Nanobody swaps against an AraC family transcriptional regulator

The surface that the nanobody covered on this AraC family transcriptional regulator from Comamonadaceae took in an aromatic helical patch, strands of mixed polar and hydrophobic character, and loops bearing aspartates and threonines. The structures and binding outcomes described here were all predictions, with no experimental measurements behind them.

Target sequence, possibly one domain of the protein: MALVEDLSVFLADFGESATLAGAPVRVIFDAPGGQFGGISATQPQVTIATASVPASYLDAVLVIPGRGSFSVSEHLPDGTGMSVLLLAAA

Starting nanobody (VHH), 115 residues: QVQLQESGGGLVQAGGSLRLSCAVSGISFIINTMYWYRQAPGKQRELVAIILSDGTPKYADSAKGRFTISRDNTKNTVYLQMDNLKPEDTAVYYCNAVALRRYYWGQGTQVTVSS

Structure prediction before any mutation:
């Protein structure tokens, strides 16, 4: 109960508005800066509430105004009510 | 193999300070978002702070004004500076991150704040 409320406040304060499969969501976006030339480069990702992720998330379209459209390639819940979505270009 | 190792915990009096570190090994690239969580006895693990790949910090309300998250990408290490500690901050502190399409958690470091 308190954990869920803290997460929603956190995303409301520090996230940005987006749509996921057409539904409004709040996300924290992070994309690789390209600082290292390793063979396992990081993908763009968002932090999102687990409850905001639809069951049919694979290839769902995430639209973030000002950043573009992405397809969801992976959903990684952390067990605390937060998830990371790994993104590919849409 | 990717590993996250927390350090810097200990026993401190209320009002004191500690600096936690989370060293990432087993990869040759910078991890994107790094997270600090904590878990007090009998409670669920809770988010404390997030730091983005470009160094931008985000803080839970419980940490604002007292904790500072930072990162050194040349060492693949994240820090949590904790000031003005209170007994309520007593917990095991964990770092985590997503890498190679999986979550990785450290083993945790104990922080105990006595009154």
């Amino acid at each position: 109960m308190a954990l869920v409320e803290d997460l929603s406040v956190f995303l409301a304060d520090f996230g940005e508005s987006a749509t996921l499969a057409g539904a409004p969501v709040r996300v924290i976006f992070d994309a690789p800066g390209g600082q290292f030339g390793g063979i396992s480069a990081t993908q763009p990702q968002v932090t999102i509430a687990t409850a905001s992720v639809p069951a049919s998330y694979l290839d769902a379209v995430l639209v973030i105004p000002g950043r573009g459209s992405f397809s969801v390639s992976e959903h990684l819940p952390d067990g605390t009510g937060m998830s990371v979505l790994l993104l590919a270009a849409a | 193999q990717v590993q996250l190792q927390e350090s810097g915990g200990g026993l401190v009096q209320a009002g004191g300070s500690l600096r936690l570190s989370c060293a990432v090994s087993g990869i040759s690239f910078i991890i994107n978002t790094m997270y600090w969580y904590r878990q007090a006895p009998g409670k669920q693990r809770e988010l404390v702070a997030i730091i983005l790949s470009d160094g931008t910090p985000k803080y839970a309300d419980s940490a604002k004004g007292r904790f500072t998250i930072s990162r050194d990408n040349t060492k693949n290490t994240v820090y949590l500076q904790m000031d003005n500690l209170k007994p309520e901050d007593t917990a095991v502190y964990y770092c985590n991150a997503v890498a190679l399409r999986r979550y990785y958690w450290g083993q945790g470091t104990q922080v105990t704040v006595s009154s």

Residues were numbered sequentially along each chain, without an antibody numbering scheme. Every swap was made in the binder, and each trial was built on and compared with the best design so far.

Engineered into the starting design, p.Tyr103Ile in CDR3 tightened predicted binding. The tyrosine had rested against the target's Leu76, Pro77, Asp78 and Val84, whereas isoleucine kept only Leu76 and Asp78. Elsewhere, binder Lys58 reached target Ile28. A compact hydrophobic side chain may have fitted beside Leu76 more comfortably than the ring, despite touching less. The swap was carried forward.

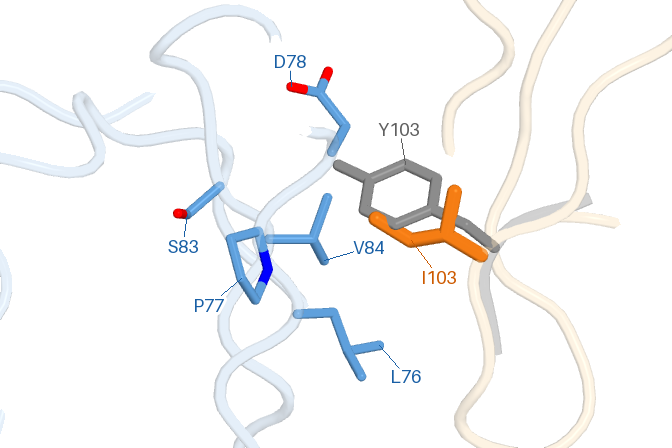
The p.Tyr103Ile swap near target Leu76, Pro77, Asp78 and Val84, with the old side chain gray, the new one orange and target residues blue. Here and below, any dashes link polar atoms that lie close in one sampled model; the text counts only contacts that most of the models share.

As a result of p.Leu52Asn in CDR2, predicted affinity decreased. Leucine had lain against the target's Ile28 and Asp30. Asparagine stayed on Asp30 and hydrogen-bonded to the backbone of target Phe29, but left Ile28. The new bond probably did not repay the lost nonpolar contact and the cost of stripping water from an amide. Leucine was retained.

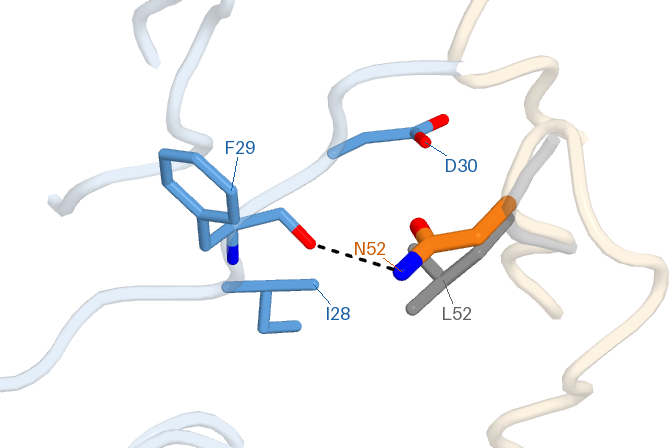
The p.Leu52Asn swap beside target Ile28, Phe29 and Asp30.

The p.Lys58Ala variant, also in CDR2, showed essentially unchanged predicted binding. Lysine had touched the target's Phe14 and Ile28 and hydrogen-bonded to the Phe14 backbone, while alanine sat against Phe10 and Phe14. A small nonpolar group apparently served this aromatic patch about as well. With no gain, the swap was not kept.

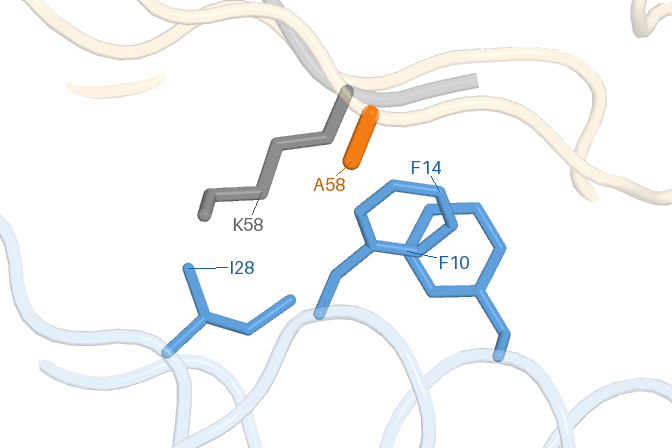
The p.Lys58Ala swap with target Phe10, Phe14 and Ile28.

In the next trial, p.Tyr59Thr in CDR2 appeared to be neutral for modelled binding. Both side chains only grazed the target's Phe10 and Phe14, so the ring presumably had little to contribute. Binder Lys64 lost its contact with target Phe14 at no evident cost. Tyrosine stayed.

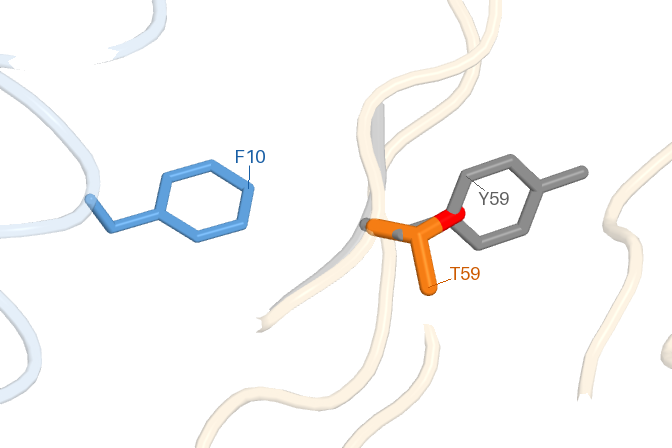
The p.Tyr59Thr swap near target Phe10.

Introduced together, p.Tyr59Leu in CDR2 and p.Asn96Arg in CDR3 loosened predicted binding. Leucine, like tyrosine, merely brushed the target's Phe10 and Phe14. Arginine turned a marginal contact with target Asp78 into close packing and a salt bridge, while binder Lys58 came off target Ile28. Fitting a long, charged side chain there may have cost more than the salt bridge returned, but neither swap was tested alone. Both were dropped.

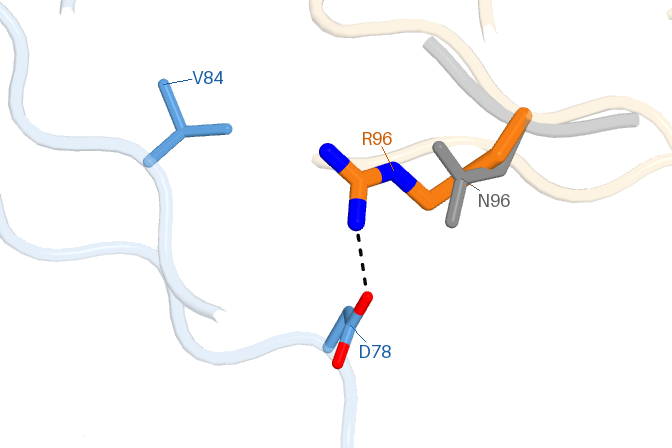
The p.Asn96Arg swap with target Asp78 and Val84.

With p.Tyr59Lys, predicted affinity held. Lysine also stayed at the fringe of the target's Phe10 and Phe14. Binder Tyr37 gained a hydrogen bond to target Thr80, while binder Lys58 lost its bond to the Phe14 backbone and its contact with Ile28, and binder Lys64 left Phe14. These shifts either balanced or mattered little, and the swap was set aside.

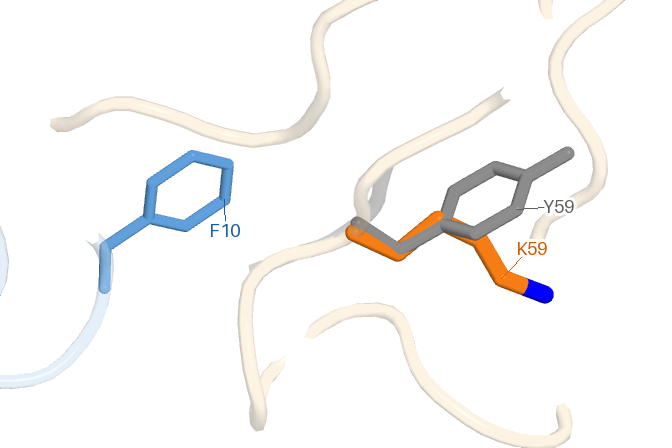
The p.Tyr59Lys swap near target Phe10.

The p.Ile30Leu variant in CDR1 showed about the same predicted binding. Isoleucine and leucine each made only glancing contact with target Thr42, so exchanging these similar side chains probably altered little that the target could sense. The best design so far stood.

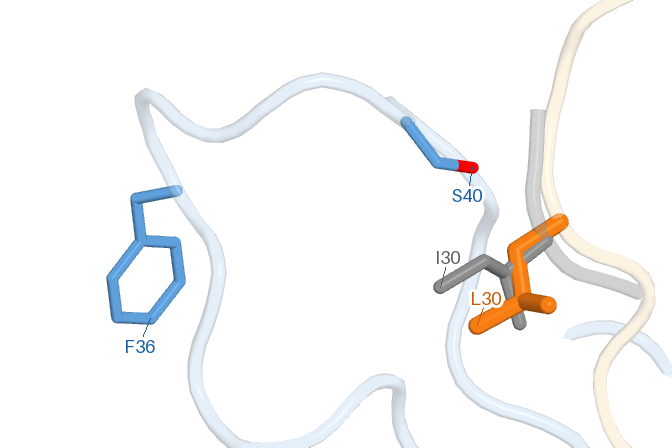
The p.Ile30Leu swap with target Phe36 and Ser40.

In the models, p.Ile103Ser in CDR3 appeared to compromise binding. Isoleucine had leaned on the target's Leu76 and Asp78, but serine made no lasting contact. Binder Trp105 also left target Thr80, and binder Lys58 left target Ile28. An unfavorable approach between binder Glu46 and target Asp6 disappeared without rescuing the design. Serine was probably too small and polar to cover Leu76, and isoleucine remained.

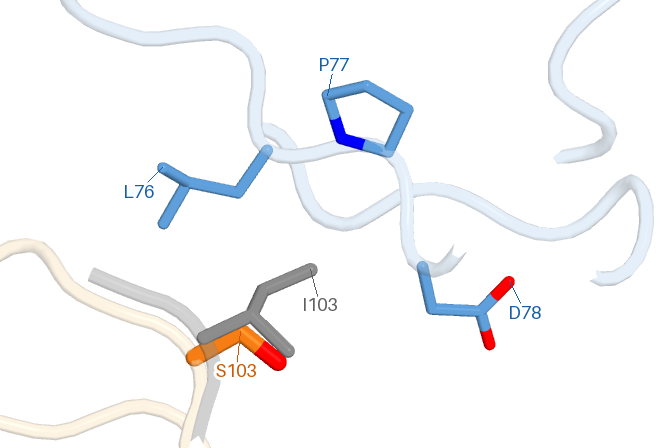
The p.Ile103Ser swap beside target Leu76, Pro77 and Asp78.

Placed in the best design so far, p.Leu52Arg in CDR2 greatly loosened predicted binding. Arginine kept leucine's contacts with the target's Ile28 and Asp30 and added a hydrogen bond to the backbone of target Phe29, but it brought its positive charge close to target Arg67. Binder Thr33 also lost its hydrogen bond to target Gln45, and binder Lys58 slipped off Ile28. Repulsion and crowding were plausible causes, even with acidic Asp30 nearby. The swap was discarded.

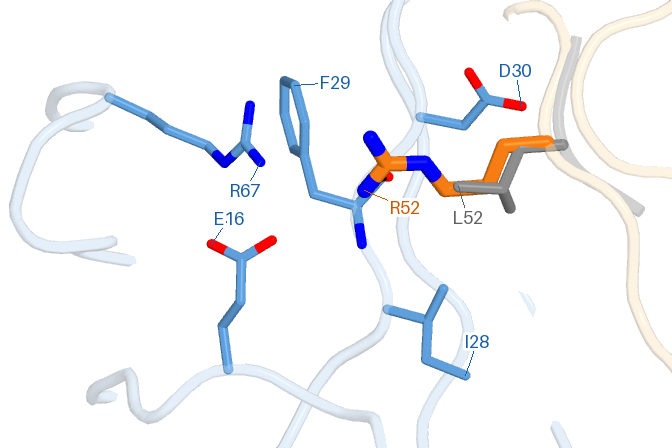
The p.Leu52Arg swap among target Glu16, Ile28, Phe29, Asp30 and Arg67.

As a result of p.Tyr59Pro in CDR2, predicted affinity increased. Where tyrosine had only skimmed the helical patch, proline settled against target Phe14. Binder Ile50 also reached target Ile28, and binder Tyr37 hydrogen-bonded to target Thr80. Proline restricts the backbone and offers a nonpolar ring that suits aromatic partners, which might explain why it helped where threonine and lysine had not. It joined Ile103 in the best design so far.

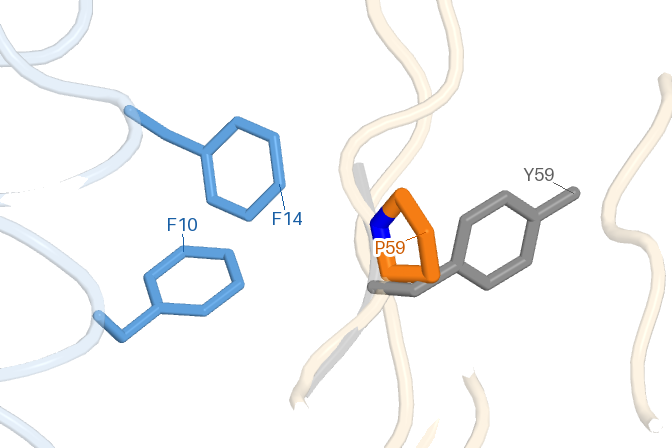
The p.Tyr59Pro swap with target Phe10 and Phe14.

The variant combining p.Ser28Arg and p.Ile30Leu in CDR1 showed unchanged predicted binding. Neither serine nor arginine at binder position 28 engaged the target consistently. Binder Ile30 by now touched target Phe36, and leucine gave up that contact, suggesting that it was dispensable. Neither swap was kept.

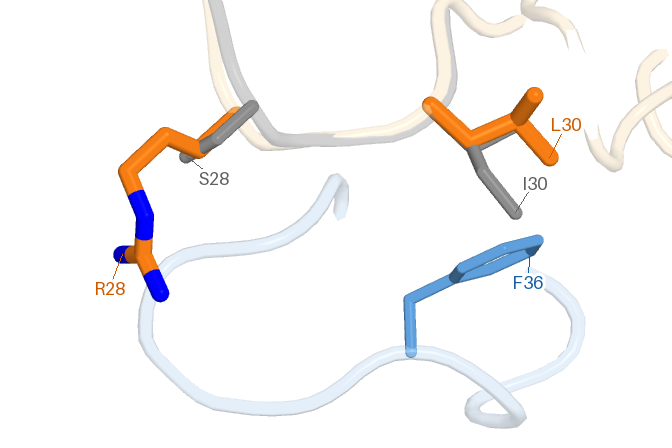
The p.Ile30Leu and p.Ser28Arg swaps with target Phe36.

Taken together, p.Ser53Leu in CDR2 and p.Arg101Lys in CDR3 appeared neutral for predicted binding. Leucine kept the binder's backbone hydrogen bond to target Asp30 and traded serine's other bonds, to Asp30 and the Ala31 backbone, for contact with target Pro32. Lysine lay against the target's Glu74 and Leu86 but lacked arginine's salt bridge to Glu74 and hydrogen bond to Gln43. Binder Asn32 also lost its bond to target Gln45. Nonpolar contact may have offset the polar losses, though the two effects could not be separated. The pair was not adopted.

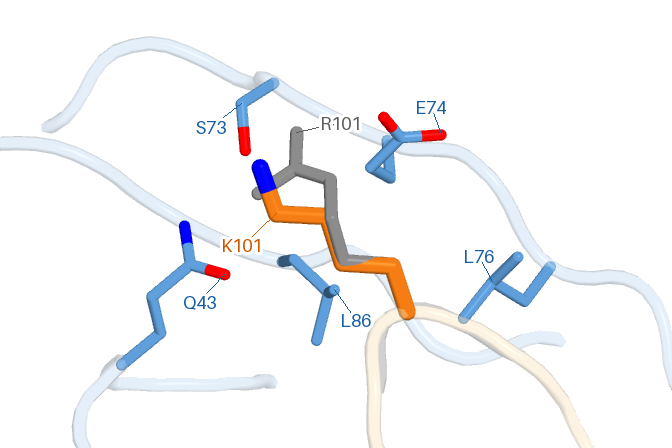
The p.Arg101Lys swap with target Gln43, Glu74, Leu76 and Leu86.

Built into the best design so far, p.Asn32Leu in CDR1 sharply weakened predicted binding. Asparagine had hydrogen-bonded to the target's Thr42, Gln45 and Gln43 backbone. Leucine could form no such side-chain bonds and found no stable contact. Binder Phe29 left target Thr42, binder Thr33 lost its backbone bond to target Asp30, and binder Tyr37 lost its bond to target Thr80. Binder Ile31 moved onto the target's Pro32 and Thr42, suggesting that the loop had shifted into a poorer position in this sequence. The swap was not kept.

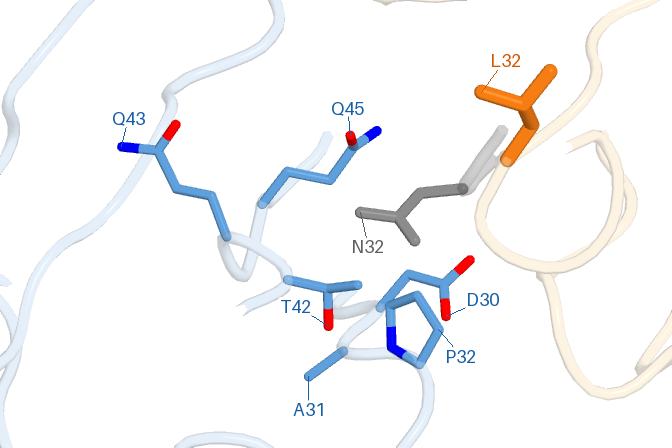
The p.Asn32Leu swap near target Asp30, Pro32, Thr42, Gln43 and Gln45.

After p.Phe29Asp and p.Ile30Tyr in CDR1, predicted affinity held. Aspartate gave up phenylalanine's contacts with the target's Ala41 and Thr42. Tyrosine lost isoleucine's contact with target Phe36 and only grazed Gln35 and Thr42, and binder Ile103 drew away from target Pro77. The contacts did not explain why these losses were tolerated. Both swaps were left behind.

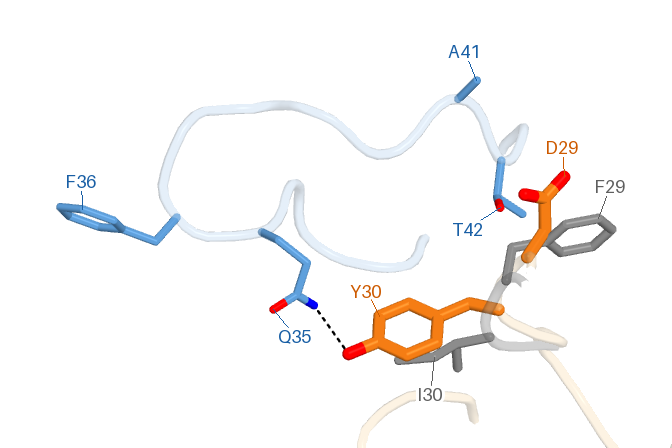
The p.Ile30Tyr and p.Phe29Asp swaps with target Gln35, Phe36, Ala41 and Thr42.

The variant carrying p.Leu52Asn in CDR2 and p.Ile103Arg in CDR3 showed reduced predicted binding. Asparagine again bonded to the backbone of target Phe29. Arginine stayed on target Asp78 but replaced isoleucine's packing against Leu76 and Pro77 with hydrogen bonds to their backbones. Binder Tyr35 shifted its packing from target Thr47 to Val84, binder Ile50 left target Ile28, and binder Tyr37 lost its bond to target Thr80. Since p.Leu52Asn had already been unfavorable alone, arginine's own effect remained uncertain. Neither was retained.

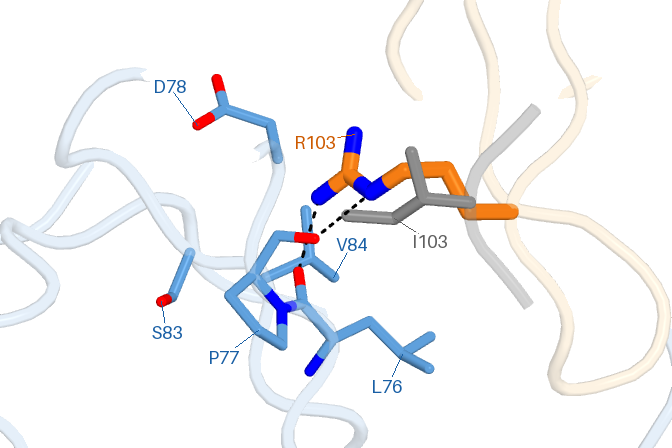
The p.Ile103Arg swap with target Leu76, Pro77, Asp78 and Val84.

In combination, p.Phe29Tyr and p.Asn32Leu in CDR1 appeared to boost predicted binding. Tyrosine kept phenylalanine's contacts with the target's Ala41 and Thr42. In place of asparagine's hydrogen bonds, leucine now nestled among the target's Asp30, Ala31, Pro32, Thr42 and Gln45. Binder Leu52 regained target Ile28, while binder Ile103 left target Pro77. Because p.Asn32Leu alone had fared so poorly, tyrosine may have held the loop where leucine could fit, although its contacts did not reveal how and it was never tried alone. Both swaps were carried forward.

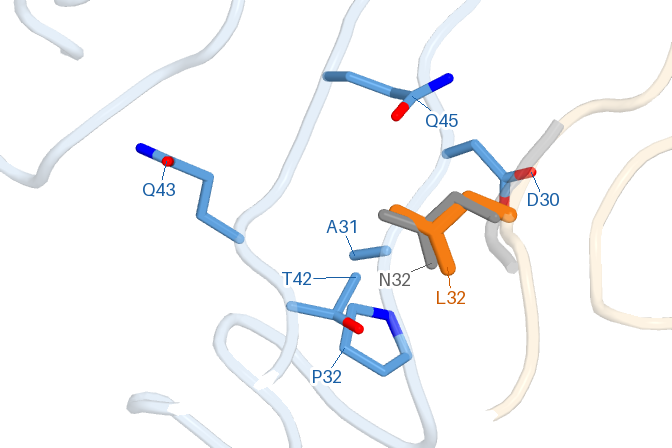
The p.Asn32Leu swap among target Asp30, Ala31, Pro32, Thr42 and Gln45.

The best design overall carried p.Phe29Tyr, p.Asn32Leu, p.Tyr59Pro and p.Tyr103Ile. It was predicted to bind far better than the start, and its interface was modelled with confidence.

Final sequence: QVQLQESGGGLVQAGGSLRLSCAVSGISYIILTMYWYRQAPGKQRELVAIILSDGTPKPADSAKGRFTISRDNTKNTVYLQMDNLKPEDTAVYYCNAVALRRIYWGQGTQVTVSS

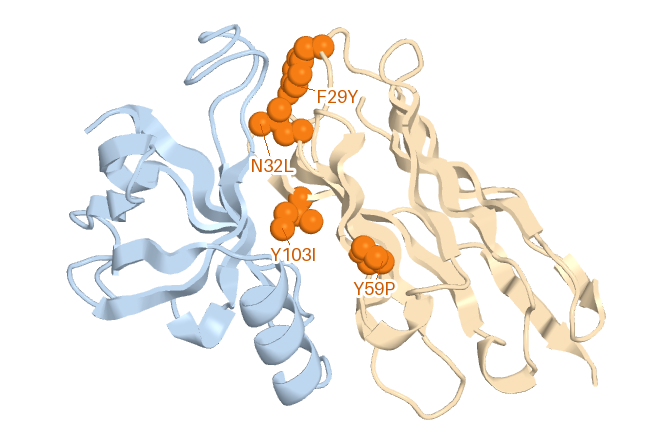
The whole final complex, with the target pale blue, the binder pale orange and side chains differing from the start as orange spheres.

Overall, the predictions favored compact nonpolar side chains at the binder positions that mattered most: isoleucine at 103 against target Leu76, leucine at 52 against target Ile28 and Asp30, and proline at 59 against target Phe14. Position 32 worked with hydrogen-bonding asparagine and better with leucine, but leucine succeeded only alongside binder Tyr29. Binder positions 28, 30 and 58 tolerated the changes tried.

The favored design also kept contacts that were never tested singly. Binder Thr33 and Ser53 hydrogen-bonded to target Asp30, Tyr35 to target Thr47, and Tyr37 to target Asp78 and Thr80, while binder Arg101 paired with target Glu74. Binder Leu47 and Ile50 covered target Phe10, and binder Val98 covered target Leu76 and Val84.

The predictions argued against a small polar residue at binder position 103, against asparagine or especially arginine at 52, and against leucine at 32 while Phe29 remained in the binder. They gave no support to adding a hydrogen bond or salt bridge at the expense of existing hydrophobic packing.